The binder in this study, a nanobody, covered a patch on an ArsR family transcriptional regulator from TACK group archaea. On one side of the patch lay a helical face, with leucines set among acidic residues. On the other, two strands and their connecting loop offered small side chains and exposed backbone.

The target sequence: MRIENMEERWIIRPLHNFLYQLIKNLISKKRVKGMADFITLDEIVHEIRESRLEIDIDEILSNLLKLEAWEYINVTNNGATLEIRLEEGA

The starting nanobody: EVKLVESGGGLVQPGGSLRLSCAASGSFFKLMVMGWYRQTPGKQRDLVADINNDGSTNYGDSVKGRFTISRDNTKNTVYLQMNSLKPEDTAVYYCYGRITRDIEYWGQGTQVTVSS

Predicted structure:
């Protein structure tokens, strides 16, 4: 039996699910405008701050690694920051 | 939190070899540019070598052809193979890792001394 109150809020929406939806939304906006098909770590951090969420950078990085290990995203370092792309079939 | 721990430093004769290792704690290693800087007293840290997460490398001019950087993402470790060592290679060698220009990590340093 599922618990529907405070515990379900934290169980149902783990940070990696939030980040994956955010990444898909941001890349979708870029694709509609004919721009690049990736976003940067800086853009993710900016959106989180604009939503007035306080999420530690270590938490963001840890969950990006989970998404990559689960093959939902690909993460590369361009020397200055991280570039995030959706994996094929995502 | 990321912690970088260097090993493999020591005393070696000119023309000898050493292999430095840097083990990273935590899970961010595969996201990082990893590398080595060195410093002599009274001077700035100088780039020795770095290696990006795609395997591409960059070397300081004074070590090209003598030093080789490599990484093992399954062991969260970066290596510096130092061959044909010279007295001018004597320095404290610092491991570093970088995700962005603002997210960097440094080791405590390990002494390398090249002397007869």

All structures and changes in binding described here came from computation, with nothing measured in a lab. Residues are numbered sequentially along each chain, without an antibody numbering scheme.

In the starting model, the nanobody's CDR1 loop lay against the helix and reached the strands, CDR2 met the target's Asn77, and CDR3 stretched from the target's Ile57 to its loop at Ala80 and Thr81. Each candidate was built on the best design so far, called the working design, and compared with it.

## Candidate 1: L31Y and T100L

With L31Y in CDR1 and T100L in CDR3, predicted affinity fell sharply. The binder's Leu31 had nestled among the target's Leu61, Leu65, Val75 and Leu82, while Thr100 had rested on the target's Thr81. The mutant could not be placed with confidence. Either larger side chain may have crowded its site, and both were dropped.

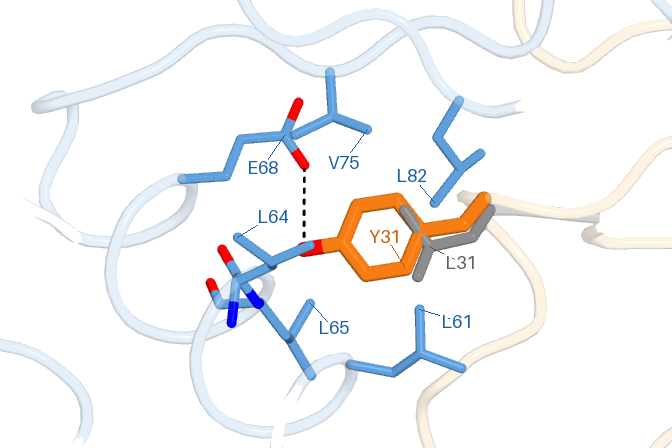
L31Y near the target's Leu61, Leu65, Val75 and Leu82, with the old side chain in gray, the new one in orange and target residues in blue. Each close-up shows one of several predicted models, with close polar atoms joined by dashes; the text counts only contacts that most of the models share.

## Candidate 2: N53I

The CDR2 mutation N53I made the modelled interaction stronger. Asparagine had only grazed the target's strand, whereas isoleucine packed against Thr76 and Asn77 there. Even polar residues offer carbon surface to cover, and this seemingly outweighed the loss of a salt bridge between the binder's Lys30 and the target's Glu68. This became the working design.

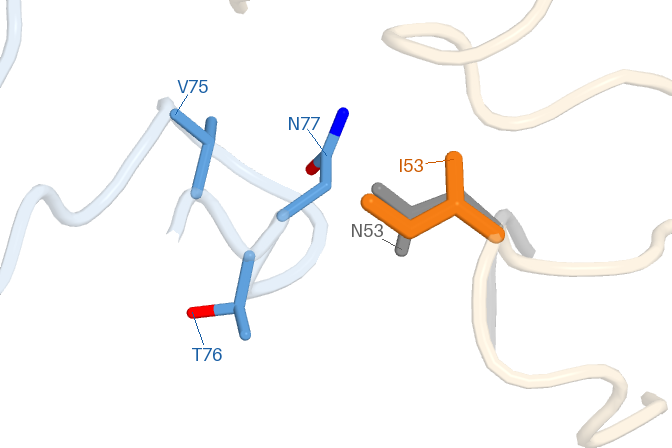
N53I beside the target's Val75, Thr76 and Asn77.

## Candidate 3: V33Q and I99Y

Combining V33Q in CDR1 with I99Y in CDR3 left predicted binding much weaker. Val33 had sat at the fringe of the target's Asn77 and Gly79, and Ile99 had leaned on the target's Leu61 and Leu82. No reliable pose emerged, so the polar glutamine, the bulky tyrosine or both could have been responsible. Neither was kept.

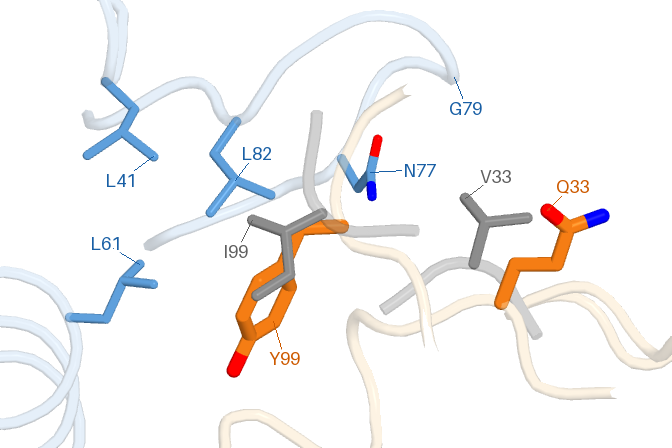
V33Q and I99Y with the target's Leu61, Asn77, Gly79 and Leu82.

## Candidate 4: R98D

R98D, in CDR3, underperformed badly in silico and was discarded. Arg98 had hydrogen-bonded to the target's Asn77 through its backbone and to the backbone of Gly79 through its side chain. Aspartate is short, negative and unable to donate a side-chain hydrogen bond, which may explain why the model found no convincing placement.

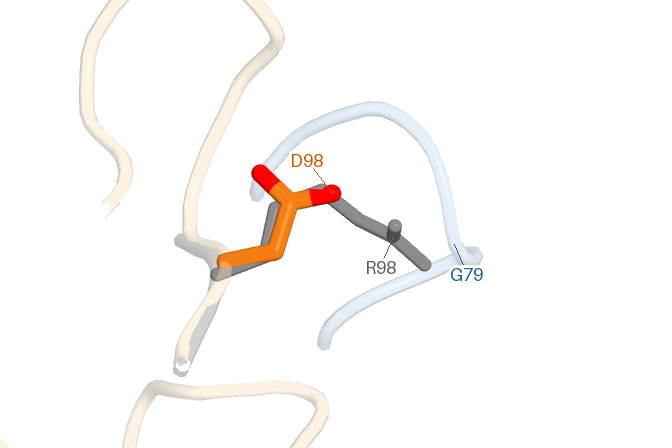
R98D near the target's Gly79.

## Candidate 5: I53L and I103Y

Predicted affinity fell with I53L in CDR2 and I103Y in CDR3. Leucine still covered the target's Thr76 and Asn77, and tyrosine met the target's Ile57 as isoleucine had. The binder's Arg101, however, stopped packing against the target's Ala80. CDR3 may have shifted, though neither mutation could be singled out. Both isoleucines stayed.

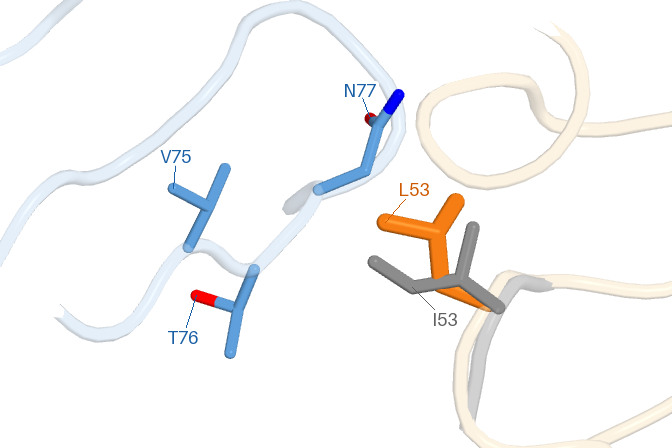
I53L beside the target's Val75, Thr76 and Asn77.

## Candidate 6: F28A and T100V

The modelled interaction got far weaker when F28A in CDR1 was paired with T100V. Phe28 had spread across the target's helix at Asp58, Leu61, Ser62 and Leu65, a span alanine cannot cover. Valine, meanwhile, removed a hydroxyl from the residue facing the target's Thr81. The pose became too uncertain to separate these effects, and the pair was set aside.

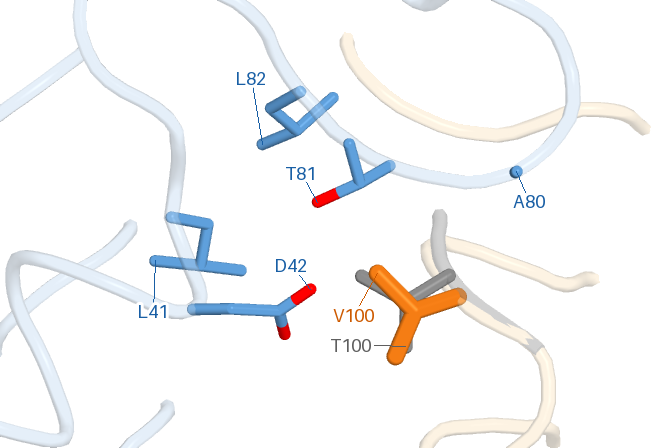
T100V near the target's Ala80, Thr81 and Leu82.

## Candidate 7: R98G and I99T

Two adjacent CDR3 mutations, R98G and I99T, brought a steep fall in predicted affinity. Glycine removed the side chain that had bonded to the target's Gly79, and threonine offered the target's Leu61 and Leu82 a smaller, more polar partner. The loop may also have loosened, but there was no dependable pose to check. The working design stood.

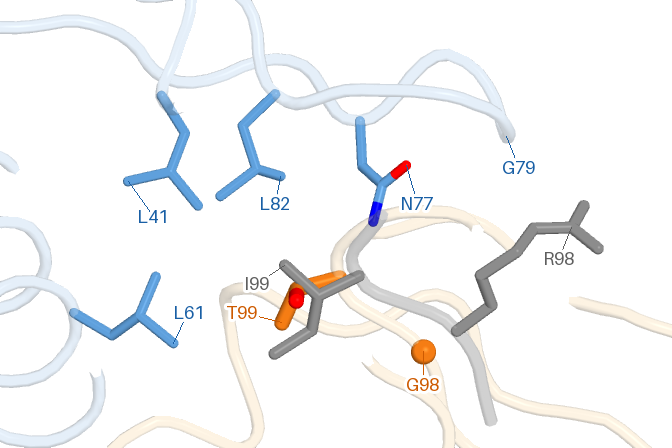
R98G and I99T with the target's Leu61, Asn77, Gly79 and Leu82.

## Candidate 8: L31F

On its own, L31F made predicted binding much weaker. Phenylalanine kept leucine's hydrophobic partners and its backbone hydrogen bond to the target's Asn77, and also reached the target's Leu64. Even the binder's Lys30 regained its salt bridge to Glu68. These contacts do not explain the loss, though a rigid ring may fit this hollow with strain. Leucine stayed.

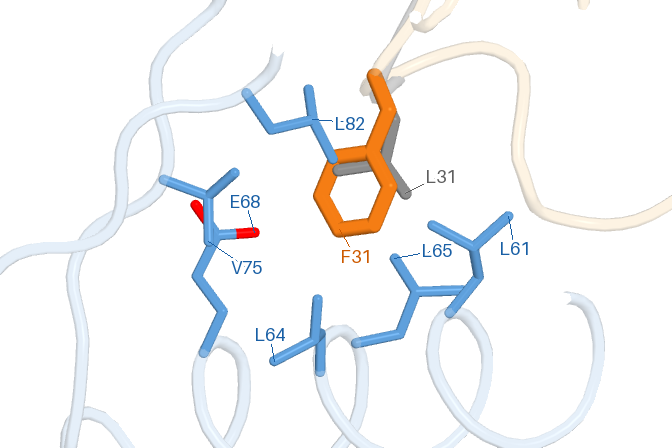
L31F among the target's Leu61, Leu64, Leu65, Val75 and Leu82.

## Candidate 9: S27L and R98H

S27L in CDR1, together with R98H, left predicted affinity essentially unchanged. Like serine, leucine only skimmed the target's helix. Histidine lost the backbone hydrogen bond to the target's Asn77 but kept the bond to Gly79. Since aspartate and glycine could not donate that bond, it may be what mattered at position 98. Neither mutation was carried forward.

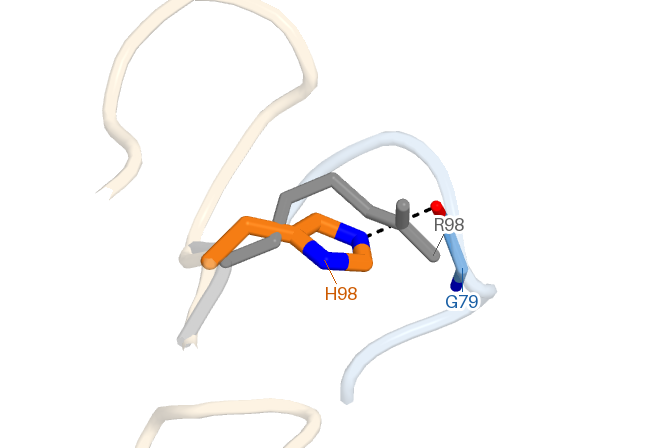
R98H near the target's Gly79.

## Candidate 10: V33I and T100S

The candidate carrying V33I and T100S outperformed the working design in silico and replaced it. Isoleucine's extra carbon turned a glancing contact with the target's Asn77 into packing, while serine stayed against Thr81. The binder's Asp102 now lay near the target's Asp42, a potentially repulsive pairing. Better packing at position 33 was a plausible source of the gain, but the mutations were not tested separately.

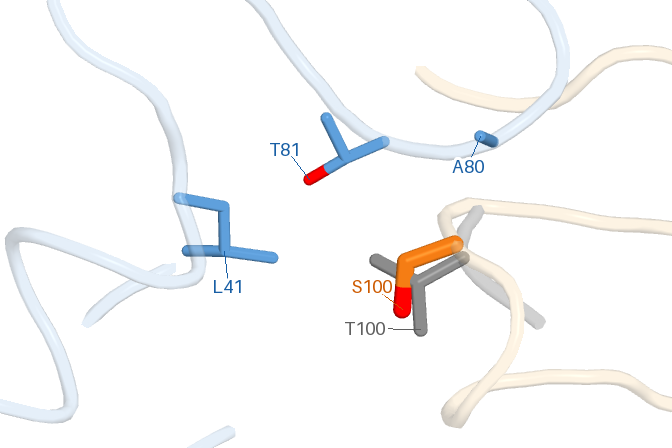
T100S near the target's Leu41, Ala80 and Thr81.

## Candidate 11: L31F and I33N

Predicted binding was far weaker with L31F and I33N. Leu31 had occupied the target's hydrophobic hollow and Ile33 had covered its Asn77, but the mutant had no trustworthy pose. L31F had already been costly alone, so asparagine's share remained unclear. Both were rejected.

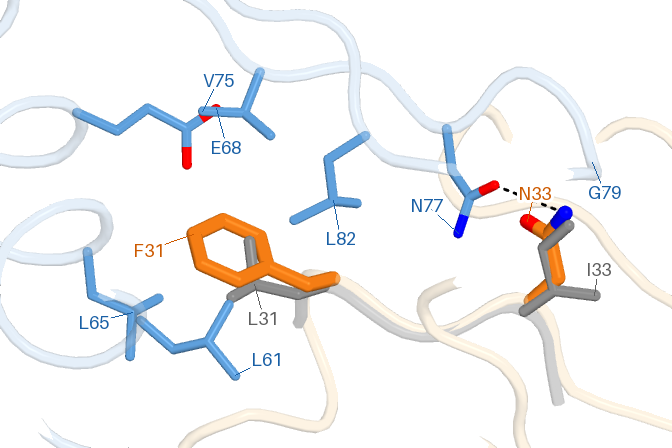
L31F and I33N with the target's Leu61, Leu65, Val75, Asn77 and Leu82.

## Candidate 12: F28Y

F28Y made no appreciable difference to the modelled interaction. Tyrosine still lay on the target's Asp58 and Leu61 and added a hydrogen bond to Asp58, but no longer packed against Ser62. Nearby, the binder's Ser27 bonded to Ser62 and its Lys30 settled onto the target's Leu65. The new hydrogen bonds may merely have replaced bonds to water. Phenylalanine remained.

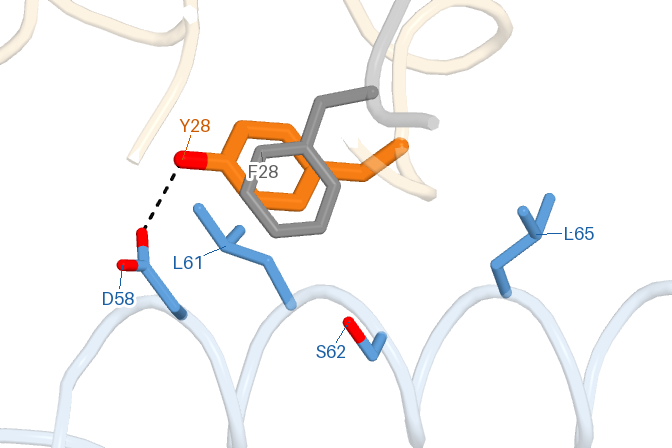
F28Y against the target's Asp58, Leu61, Ser62 and Leu65.

## Candidate 13: F28L

Predicted affinity held roughly steady with F28L. Leucine gave up the ring's contacts with the target's Asp58 and Ser62 and retained only Leu61. Covering that leucine may therefore have been the main job of position 28, one that alanine would have been too small to do. The mutation was not adopted.

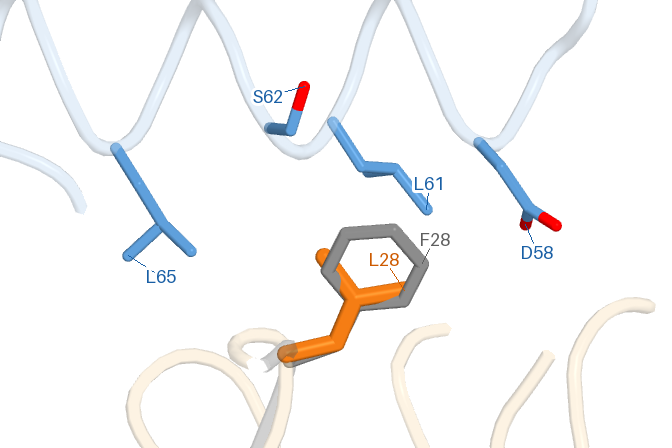
F28L facing the target's Asp58, Leu61, Ser62 and Leu65.

## Candidate 14: I33S

I33S underperformed by a wide margin in silico. Serine hardly reached the target's Asn77, and renewed contacts from the binder's Lys30 to the target's Leu65 and Glu68 did not compensate. Together with the earlier glutamine and asparagine candidates, this suggested that position 33 needed nonpolar bulk. Isoleucine was retained.

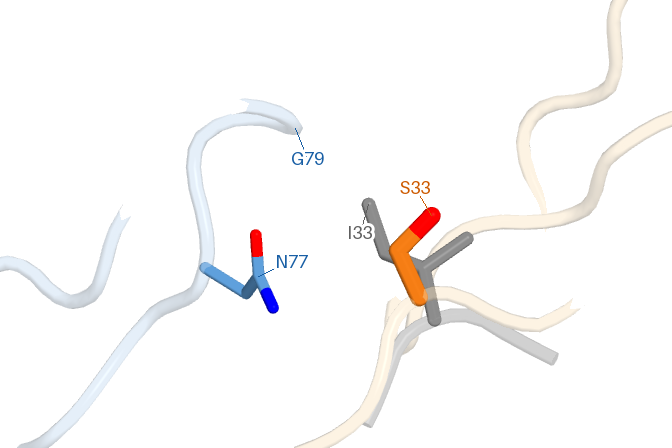
I33S near the target's Asn77 and Gly79.

## Candidate 15: M32Y and I99A

With M32Y in CDR1 and I99A, the modelled interaction weakened greatly. Met32 had only brushed the target's Asn77, whereas Ile99 had packed against its Leu61 and Leu82. Alanine probably left a gap there, although the pose was uncertain and tyrosine could have disturbed CDR1. The pair was dropped.

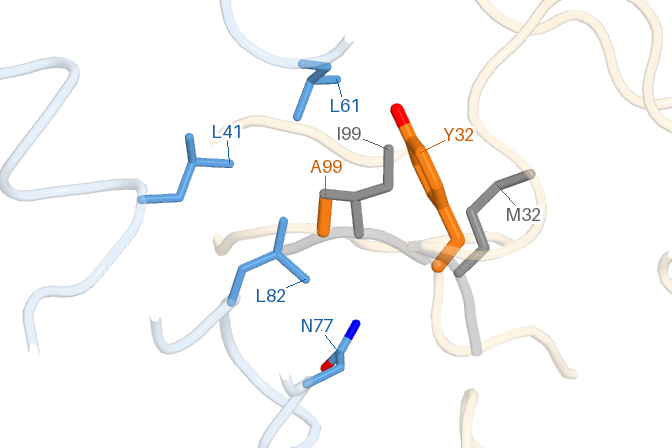
M32Y and I99A with the target's Leu61, Asn77 and Leu82.

## Candidate 16: F28Y and R101V

When F28Y was joined by R101V in CDR3, predicted affinity rose. Tyrosine again hydrogen-bonded to the target's Asp58, and valine preserved arginine's packing and backbone-to-backbone hydrogen bond with the target's Ala80. The binder's Lys30 gained contact with Leu65, while its Leu31 lost Leu82.

F28Y alone had been neutral, which pointed to valine or the combination. The contacts gave no clear reason, but a branched side chain may have steadied the loop. Both mutations entered the working design.

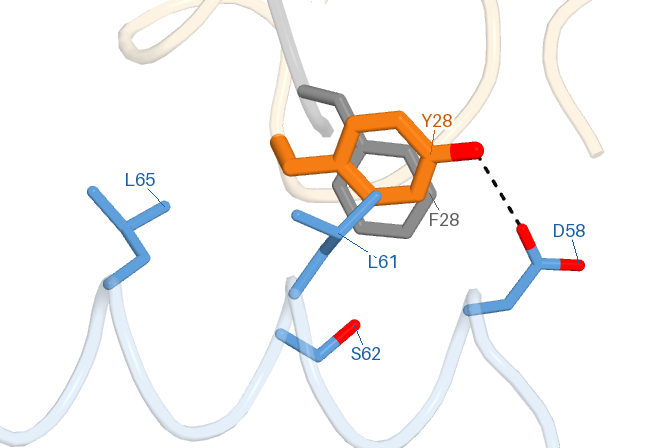
F28Y alongside the target's Asp58, Leu61, Ser62 and Leu65.

## Candidate 17: Y105I

Y105I, at the end of CDR3, weakened predicted binding. Tyrosine had made slight contact with the target's Asp58, and isoleucine made no lasting contact at all, though the binder's Leu31 recovered its packing against Leu82. Such small changes hardly explain the result, so the ring may have supported the loop. Tyrosine stayed.

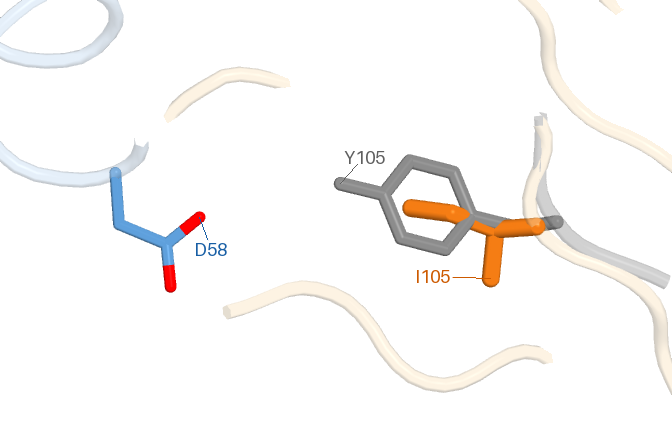
Y105I near the target's Asp58.

## Candidate 18: S27T and R98P

S27T with R98P sent predicted affinity far lower. Ser27 had hydrogen-bonded to the target's Ser62, and Arg98 to its Asn77 and Gly79. Threonine retains a hydroxyl, but proline lacks any hydrogen-bond donor and constrains the backbone, making it the likelier cause. The mutant had no credible pose and was discarded.

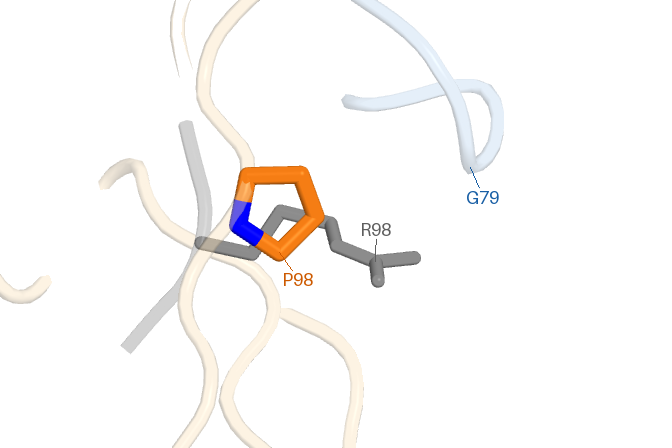
R98P near the target's Gly79.

## The resulting design

The best design overall was candidate 16, carrying F28Y, V33I, N53I, T100S and R101V. Its interface was confidently modelled, and it far outperformed the starting nanobody in silico.

Its sequence: EVKLVESGGGLVQPGGSLRLSCAASGSYFKLMIMGWYRQTPGKQRDLVADINIDGSTNYGDSVKGRFTISRDNTKNTVYLQMNSLKPEDTAVYYCYGRISVDIEYWGQGTQVTVSS

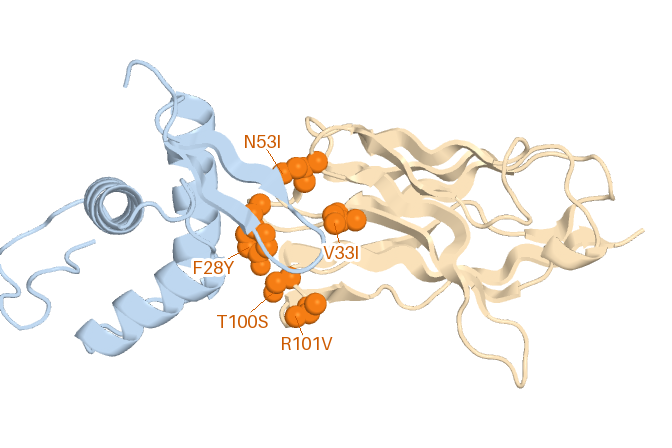
The whole final complex, with the target in pale blue, the binder in pale orange and side chains that differ from the start as orange spheres.

## What this target wants from a binder

The predictions favored aliphatic side chains on the hydrophobic patch formed by the target's Leu61, Leu65, Val75 and Leu82. That meant leucine at binder position 31 and isoleucine at 99, although 99 was only ever changed alongside another position. Position 28 accepted phenylalanine, tyrosine or leucine over the target's Leu61.

Around the target's Asn77, the models favored isoleucines at binder positions 33 and 53, flanking hydrogen bonds from the binder's Asn52 and the backbones of 31 and 98. Position 98 appeared to need a side-chain donor for the target's Gly79, such as arginine or histidine. Serine at 100 and valine at 101 suited the target's loop, though each arrived with a partner mutation, and Tyr105 was worth keeping.

The predictions argued against aromatic rings at 31, polar residues at 33, and aspartate at 98, with glycine and proline there also suspect. They also cautioned against chasing extra contacts, since the salt bridge to the target's Glu68 proved dispensable and a ring that touched more of the target still lowered predicted affinity.